Mutating a minibinder against a Planctomycetia phospholipase

The target, a phospholipase from Planctomycetia: MDVINGGTSVTSGPEAPGITNRDTSVVVRELFAHARKSVLVVGYAVYQGQRVFEALAKRMETFPDLNVQFFLNIPRPDRDKTSSEILISQFKQRFINTQWPVGCRLPEVYYDPRSVADDVPVRSSLHAKCVVVDTEHVFVSSANFTEAGQQRNIEVGLHINSEWLAERLVNHFRHLHANGLAVRAF

The starting minibinder: QKTILQRFFAEAGVVGIIDIPESQAKSALQEILEILKTTTELSEEAKDNLRFSIRLLLEVIEKGEKEDQ

A model of the two together, with the target as the first chain:
């Protein structure tokens, strides 16, 4: 679906940002398919993402040393008294059954325990959705990675190429874990 | 269709990906601010992600300005 201006032209200048008219899920799948060292996925809700995560799971099978970490929200339903441990177990089963290819290696999944606590307001910094690949590629998008053909809203995705920013984001979320503000779910 | 915004909206209801090298963080920030000011059909989730992107771009800009001192 290329528009008539598909190249890096002199009219754009060397410093202008590039735009590609591509589906967000296509861009994310390409980032996953070419990951070599690490993938960080932040803030995405459990959704029908099995097709998008198939590329990542396949890459993880091909590259066993690929480090993949998800920082996700695990919400407590309103007035739900279920123990936090059971809510996390239910989330794990839902993730395995609906988001991840069967039998494939799982990523490390972290969550903010305050979001599951019975009476604590959610103060998670996991409202933003981003993907960081190889401590170099930062991708930010409002869209979930699902049936792109069913979503016709205006959506803007940003692909920021910055090792410095990518390292800051990776370090931020790893420090959340180191400081007990995010804990391993599975 | 000369600006990033014009190319982004060339197709109604189109999903666009903005590729931003570090050197173009200021230009990208200006385009995102314009999107937020002129586009009324964005969901609150899309607005939140654009605001997050602004924070990230400001950090990249601030880093570049410190390196110039």
């Amino acid at each position: 679906m290329d528009v008539i201006n598909g190249g890096t032209s002199v009219t754009s200048g060397p410093e202008a940002p590039g735009i590609t008219n591509r589906d967000t899920s296509v861009v994310v799948r390409e980032l996953f398919a070419h990951a070599r060292k690490s993938v960080l996925v932040v803030g995405y809700a459990v959704y029908q993402g099995q097709r998008v995560f198939e590329a990542l799971a396949k890459r993880m099978e091909t590259f066993p040393d690929l480090n993949v970490q998800f920082f996700l929200n695990i919400p407590r339903p309103d007035r739900d008294k279920t123990s936090s441990e059971i809510l996390i177990s239910q989330f794990k089963q839902r993730f395995i059954n609906t988001q991840w290819p069967v039998g494939c290696r799982l990523p490390e999944v972290y969550y903010d325990p305050r979001s599951v606590a019975d009476d604590v307001p959610v103060r998670s910094s996991l409202h933003a959705k981003c993907v960081v690949v190889d401590t170099e590629h930062v991708f930010v998008s409002s869209a979930n990675f699902t049936e792109a053909g069913q979503q016709r809203n205006i959506e803007v995705g940003l692909h920021i190429n910055s090792e410095w920013l990518a390292e800051r984001l990776v370090n931020h979320f790893r420090h959340l874990h180191a400081n007990g503000l995010a804990v391993r779910a599975f | 269709q000369k600006t990033i915004l014009q190319r982004f909206f060339a197709e109604a209801g189109v999903v666009g990906i903005i590729d931003i090298p570090e050197s173009q963080a200021k230009s990208a920030l200006q385009e995102i601010l314009e999107i937020l000011k002129t586009t009324t059909e964005l969901s609150e989730e899309a607005k939140d992600n654009l605001r997050f992107s602004i924070r990230l771009l400001l950090e990249v800009i601030e880093k570049g300005e410190k390196e110039d001192q």

Every structure and outcome below comes from computation, not from laboratory measurement.

1. The starting design is the first template, and this candidate adds F52L. Phe52, in the binder's third helix, rests against target Ala128, Cys130 and Val140. Predicted binding is reduced. No reliable bound arrangement emerges, perhaps because leucine fills this hydrophobic patch less fully than a ring does.

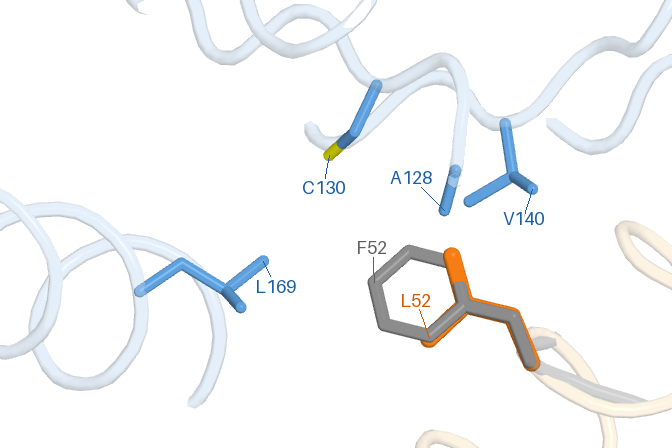
F52L near target Ala128, Cys130 and Val140, with the old side chain gray, the new one orange and target residues blue. These views use one predicted model apiece and draw its polar contacts as dashes; the description keeps to bonds found in a majority of the models.

2. In V15Q/E45D, Val15 on the binder's strand touches target Glu155, while Glu45 in the third helix forms a salt bridge with target Lys129. Predicted binding is improved, and this becomes the template. Gln15 keeps the Glu155 contact and hydrogen-bonds to target Thr24, whereas Asp45 only grazes Lys129. Glutamine's longer, polar reach may outweigh the lost bridge, though neither mutation is tested alone.

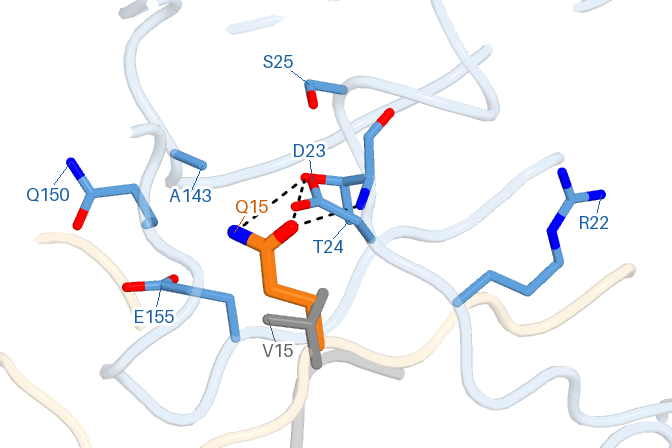
V15Q beside target Asp23, Thr24 and Glu155.

3. E22L/L42A alters two binder loops, where Glu22 hydrogen-bonds to target Ser162 and Leu42 brushes target Ile154. The candidate is expected to be a much weaker binder. Its placement is uncertain, but leucine cannot supply Glu22's side-chain hydrogen bond, and alanine offers less hydrophobic surface.

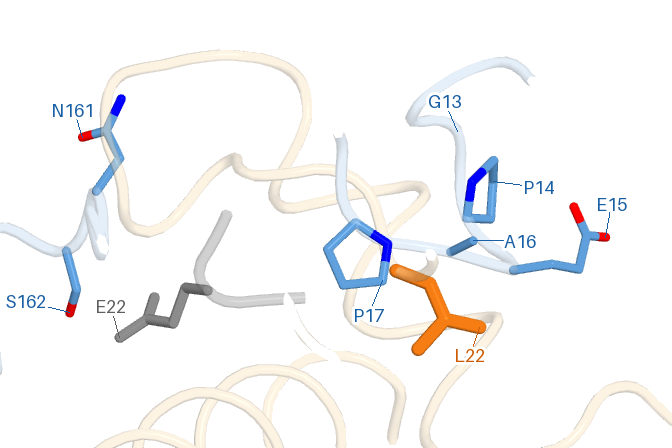
E22L, laid onto the template's pose, near target Asn161 and Ser162.

4. Next comes L5Y/G16D. Leu5 in the binder's first helix contacts target Ile19, and Gly16 in its strand makes backbone hydrogen bonds with target Glu155 and Gly157. The pair is predicted to be damaging. The binder moves, neither new residue holds a contact, and the first helix lets go of target Ile19 and Ile154. Either larger side chain could be crowding the interface.

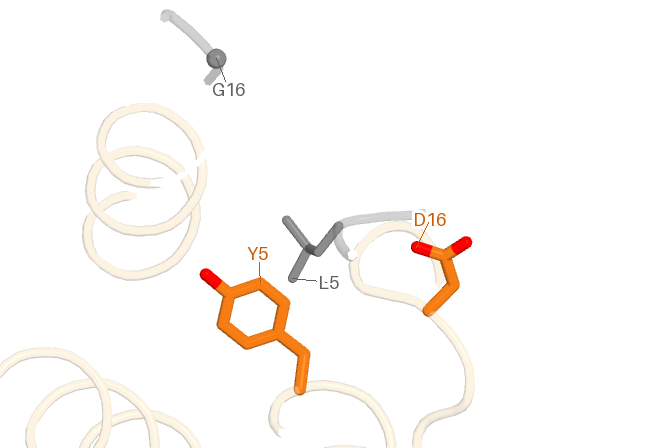
G16D and L5Y, with the old binder laid onto the new pose and no target residue close enough to draw.

5. A12Y enlarges a first-helix residue that only skims target Ile154. Predicted binding is essentially unchanged, and the template stays. Tyr12 merely grazes target Asn21, and binder Ile4 loses target Ile19. The ring apparently finds no pocket to fill.

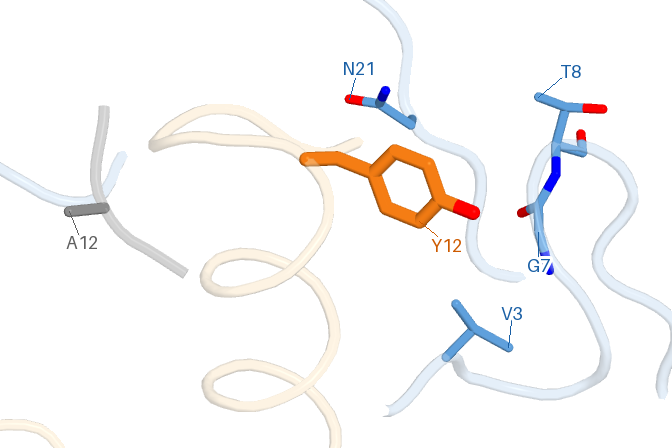
A12Y near target Asn21, with the old binder laid onto the new pose.

6. I18R/E22R introduces two arginines. Binder Ile18 lies against target Val156 and Leu158 and pairs its backbone with Gly157 and His159, while binder Glu22 bonds to target Ser162. Predicted binding is far weaker, with no dependable docking. A charge among hydrophobic side chains is plausibly costly, and the charge reversal at position 22 may contribute.

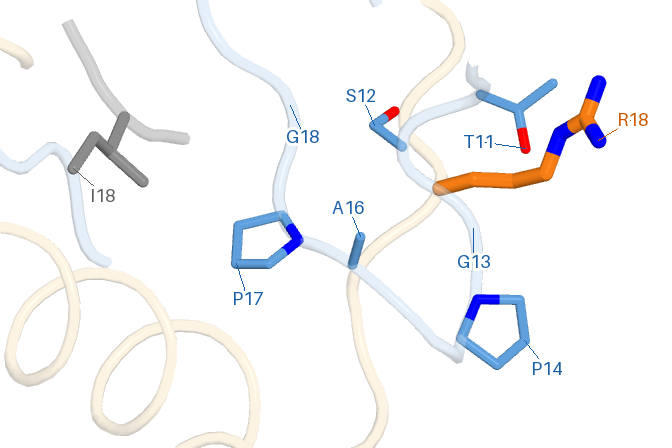
I18R, laid onto the template's pose, near target Ala16, Pro17 and Gly18.

7. In I4E/N49H, first-helix Ile4 touches target Val10 and Ile19. Third-helix Asn49 hydrogen-bonds to the backbone of target Lys129 and sits against Ser141 and Ser142. This candidate is predicted to bind much more weakly. Glu4 makes no lasting contact, and His49 keeps the serines but loses the hydrogen bond. Either loss could matter.

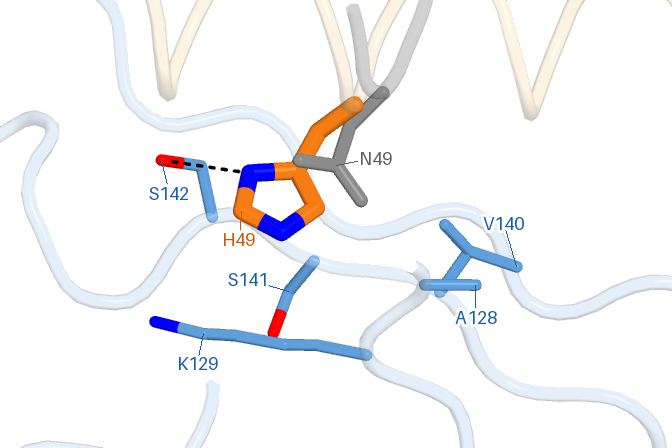
N49H among target Lys129, Ser141 and Ser142.

8. G16S/E59R changes the binder's strand-pairing glycine and third-helix Glu59, which lies on target Trp164 and forms a salt bridge with Arg168. Predicted binding is reduced. Ser16 preserves the backbone bonds, but Arg59 puts a positive charge beside target Arg168, and binder Ile4 loses target Ile19. Repulsion is a reasonable suspect, although serine may share the blame.

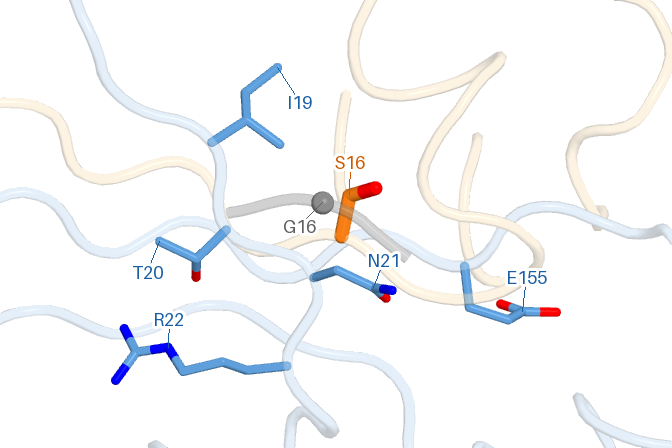
G16S near target Thr20, Asn21 and Glu155.

9. I17V trims a binder strand residue that pairs with the backbone of target Thr20 and contacts Thr24, Val27, Phe139 and Gly157. The candidate is predicted to bind more tightly and becomes the template. Val17 gives up Gly157, keeps the rest and adds a hydrogen bond from its backbone to Thr20. Valine is also β-branched and suits a strand, and its smaller size may let the chains settle closer.

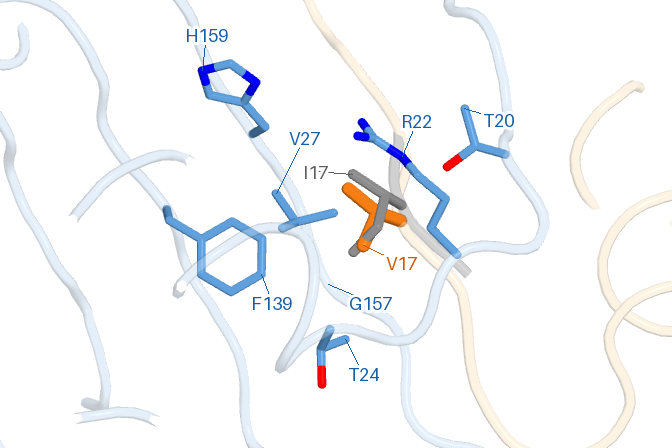
I17V among target Thr20, Thr24, Val27 and Phe139.

10. E22D/N49S shortens two polar binder residues. Glu22 bonds to target Ser162 and the Asn161 backbone, while Asn49 bonds to the backbone of target Lys129 and touches Val140, Ser141 and Ser142. Predicted binding is weaker. Asp22 loses the Ser162 bond, and Ser49 bonds to the serines' backbones instead of Lys129. Reach may matter at either position.

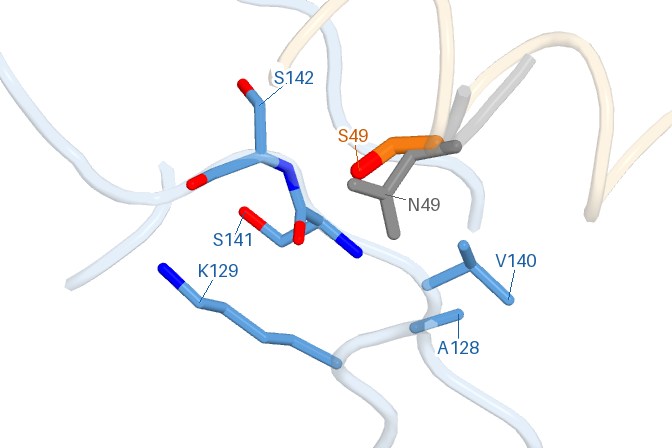
N49S near target Lys129, Ser141 and Ser142.

11. In I18V/E59D, binder Ile18 contacts target Pro17 and Val156, and binder Glu59 lies against target Trp164 and its salt-bridge partner Arg168. The pair is predicted to be highly damaging. Val18 keeps its backbone pairing but now touches target Ile19 and Leu158, while Asp59 keeps the bridge with less packing. Binder Val17 and Glu22 each lose a hydrogen bond, so the shorter side chains may unsettle the strand's fit.

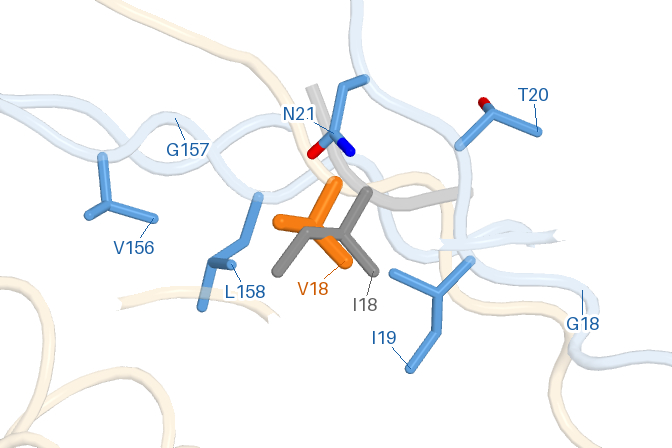
I18V near target Ile19, Val156 and Leu158.

12. I4S/N49Y replaces binder Ile4, which rests on target Ile19, and binder Asn49, the partner of the target's Lys129 backbone. Predicted binding is sharply reduced. Ser4 hardly reaches the target. Tyr49 trades the Lys129 bond for one to the Val156 backbone, while binder Gln15, Glu22 and Ser53 each lose a contact. The ring may gain its contacts at their expense, though the lost isoleucine could also be responsible.

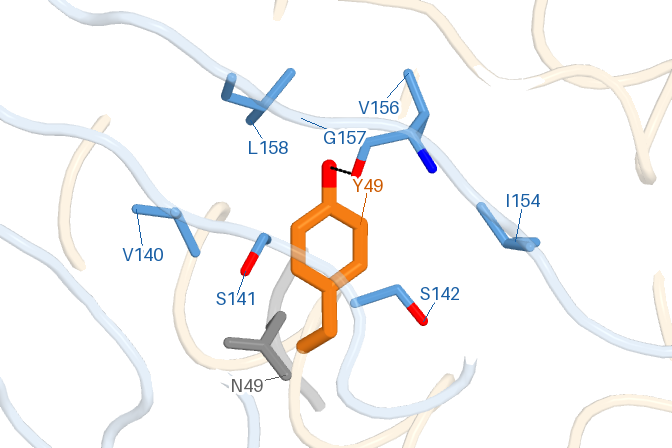
N49Y among target Val140, Ser141, Ser142 and Val156.

13. Q15K/G16N alters neighbors on the binder's strand. Gln15 touches target Asp23, Phe145 and Glu155, and Gly16 pairs with target Glu155 and Gly157. A far weaker binder is expected. The pose changes, Lys15 makes only glancing contacts, and Asn16 keeps just the Gly157 bond. Binder Val17 and Asp19 also come unpaired from target Thr20 and Gly18. All three replacements of Gly16 so far accompany weaker predicted binding, suggesting little room there, though none is isolated.

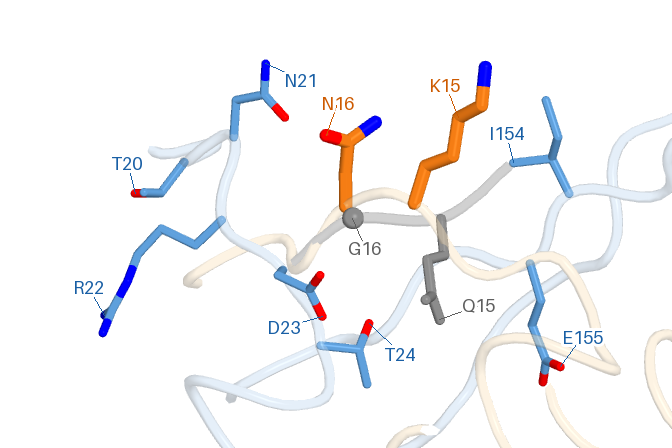
Q15K and G16N near target Asn21, Asp23 and Glu155.

14. Q1S changes the binder's first residue, which has no persistent target contact. It is predicted to be tolerated, with no clear gain, and the template stands. Ser1 is equally detached, which likely explains the result. Elsewhere, binder Ile4 gains target Pro17 and binder Val17 loses its extra bond.

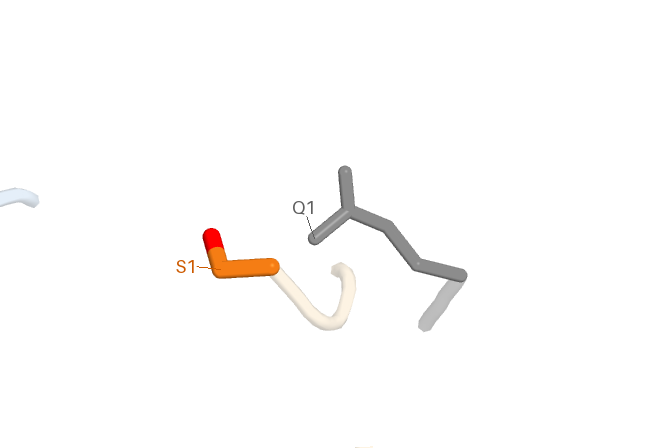
Q1S, with the old binder laid onto the new pose and no target residue near enough to show.

15. In F8Y/L56V, first-helix Phe8 contacts target Ile19 and Val156, and third-helix Leu56 contacts target Leu165 and Leu169. Predicted binding drops steeply. The complex is too uncertain to inspect. A hydroxyl may be unwelcome in the first hydrophobic patch, while valine is shorter than leucine and less suited to a helix.

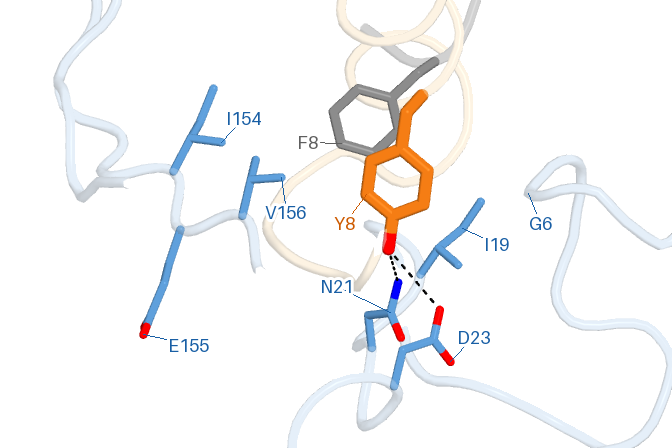
F8Y near target Ile19, Ile154 and Val156.

16. E11Q/V14T changes first-helix Glu11, which grazes target Asn21, and loop residue Val14, whose backbone bonds to target Glu155. Predicted binding is greatly improved, making this the template. The binder repositions: Gln11 meets target Ile19, Thr14 keeps the backbone bond, and binder Ile4, Val17 and Ile18 gain target Pro17, Gly157 and Leu158, respectively. Two backbone bonds to target Asn161 and Val17's extra bond disappear. Better overall seating may be the cause, as the new residues' own contacts explain little.

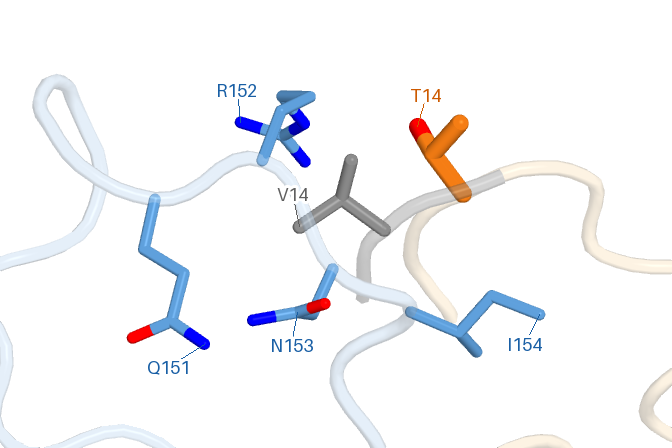
V14T beside target Arg152, Asn153 and Ile154.

17. Q11E/K63E restores glutamate at binder position 11, where glutamine touches target Ile19, and replaces third-helix Lys63, which now has no stable contact. Predicted binding is about the same, so the template is retained. Glu11 still touches Ile19, and Glu63 stays free. This hints that V14T drove the preceding gain, although K63E prevents a clean comparison.

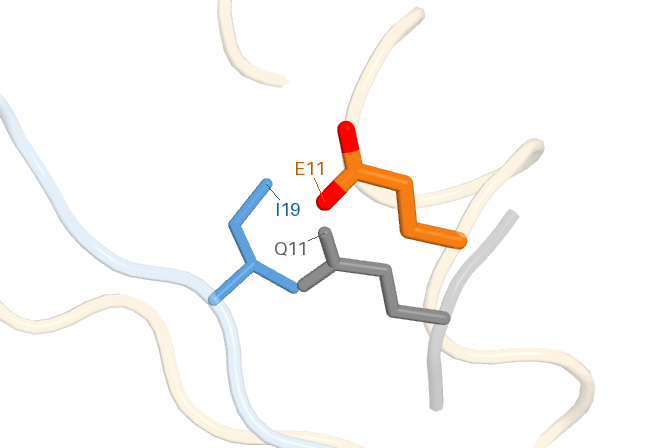
Q11E next to target Ile19.

18. In R7L/E65L, first-helix Arg7 hydrogen-bonds to the backbone of target Pro17 and lies on Ile19, while third-helix Glu65 brushes target Trp164. The pair is predicted to be tolerated, without displacing the template. Leu7 loses the bond and Leu65 settles on Trp164. These effects may cancel, or both sites may matter little.

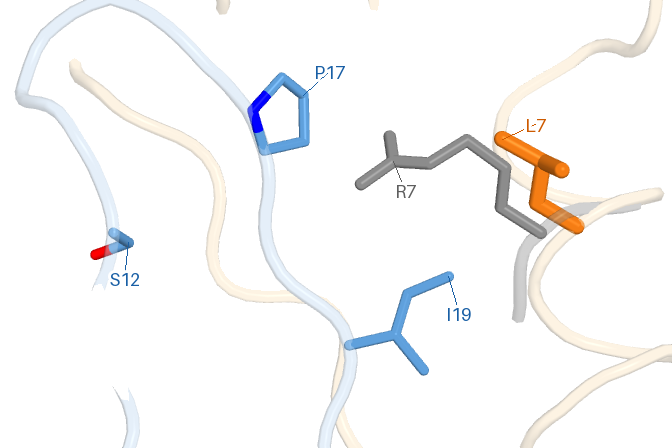
R7L near target Pro17 and Ile19.

The best design is candidate 16, which carries E11Q/V14T/V15Q/I17V/E45D and is predicted to bind far more tightly than the start.

Its sequence: QKTILQRFFAQAGTQGVIDIPESQAKSALQEILEILKTTTELSEDAKDNLRFSIRLLLEVIEKGEKEDQ

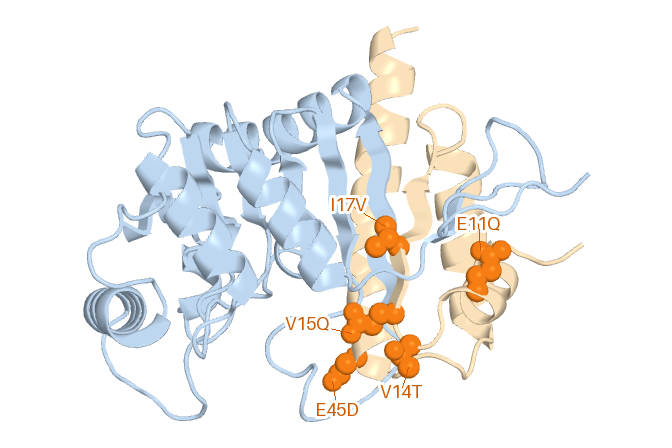
The final complex, with the target pale blue, the binder pale orange and side chains that differ from the start as orange spheres.

Against this target, the predictions favor a binder strand that pairs on one side with target Glu155, Gly157 and His159, and on the other with Gly18 and Thr20. The preferred binder residues are threonine at 14, glutamine at 15, glycine at 16, valine at 17 and isoleucine at 18. Only Val17 is shown to help on its own.

Around that strand, the models favor hydrophobic helix faces. Binder Ile4 and Phe8 cover target Pro17, Ile19 and Val156, while binder Phe52, Leu56, Leu57 and Val60 cover the surface around target His127, Val140 and Leu169. Polar side chains of suitable length complete the fit, with binder Glu22 reaching target Ser162 and binder Asn49 bonding to target Ser142 and Asn144.

The predictions argue against swapping Phe52 for leucine. Less certainly, since these mutations come in pairs, they disfavor a side chain at binder position 16, charged or polar replacements at 4, 8 and 18, smaller residues at 18 and 56, replacing Glu22 or Asn49, and a positive charge facing target Arg168. The changes tried at binder positions 1, 7, 12, 63 and 65 bring little predicted gain or loss.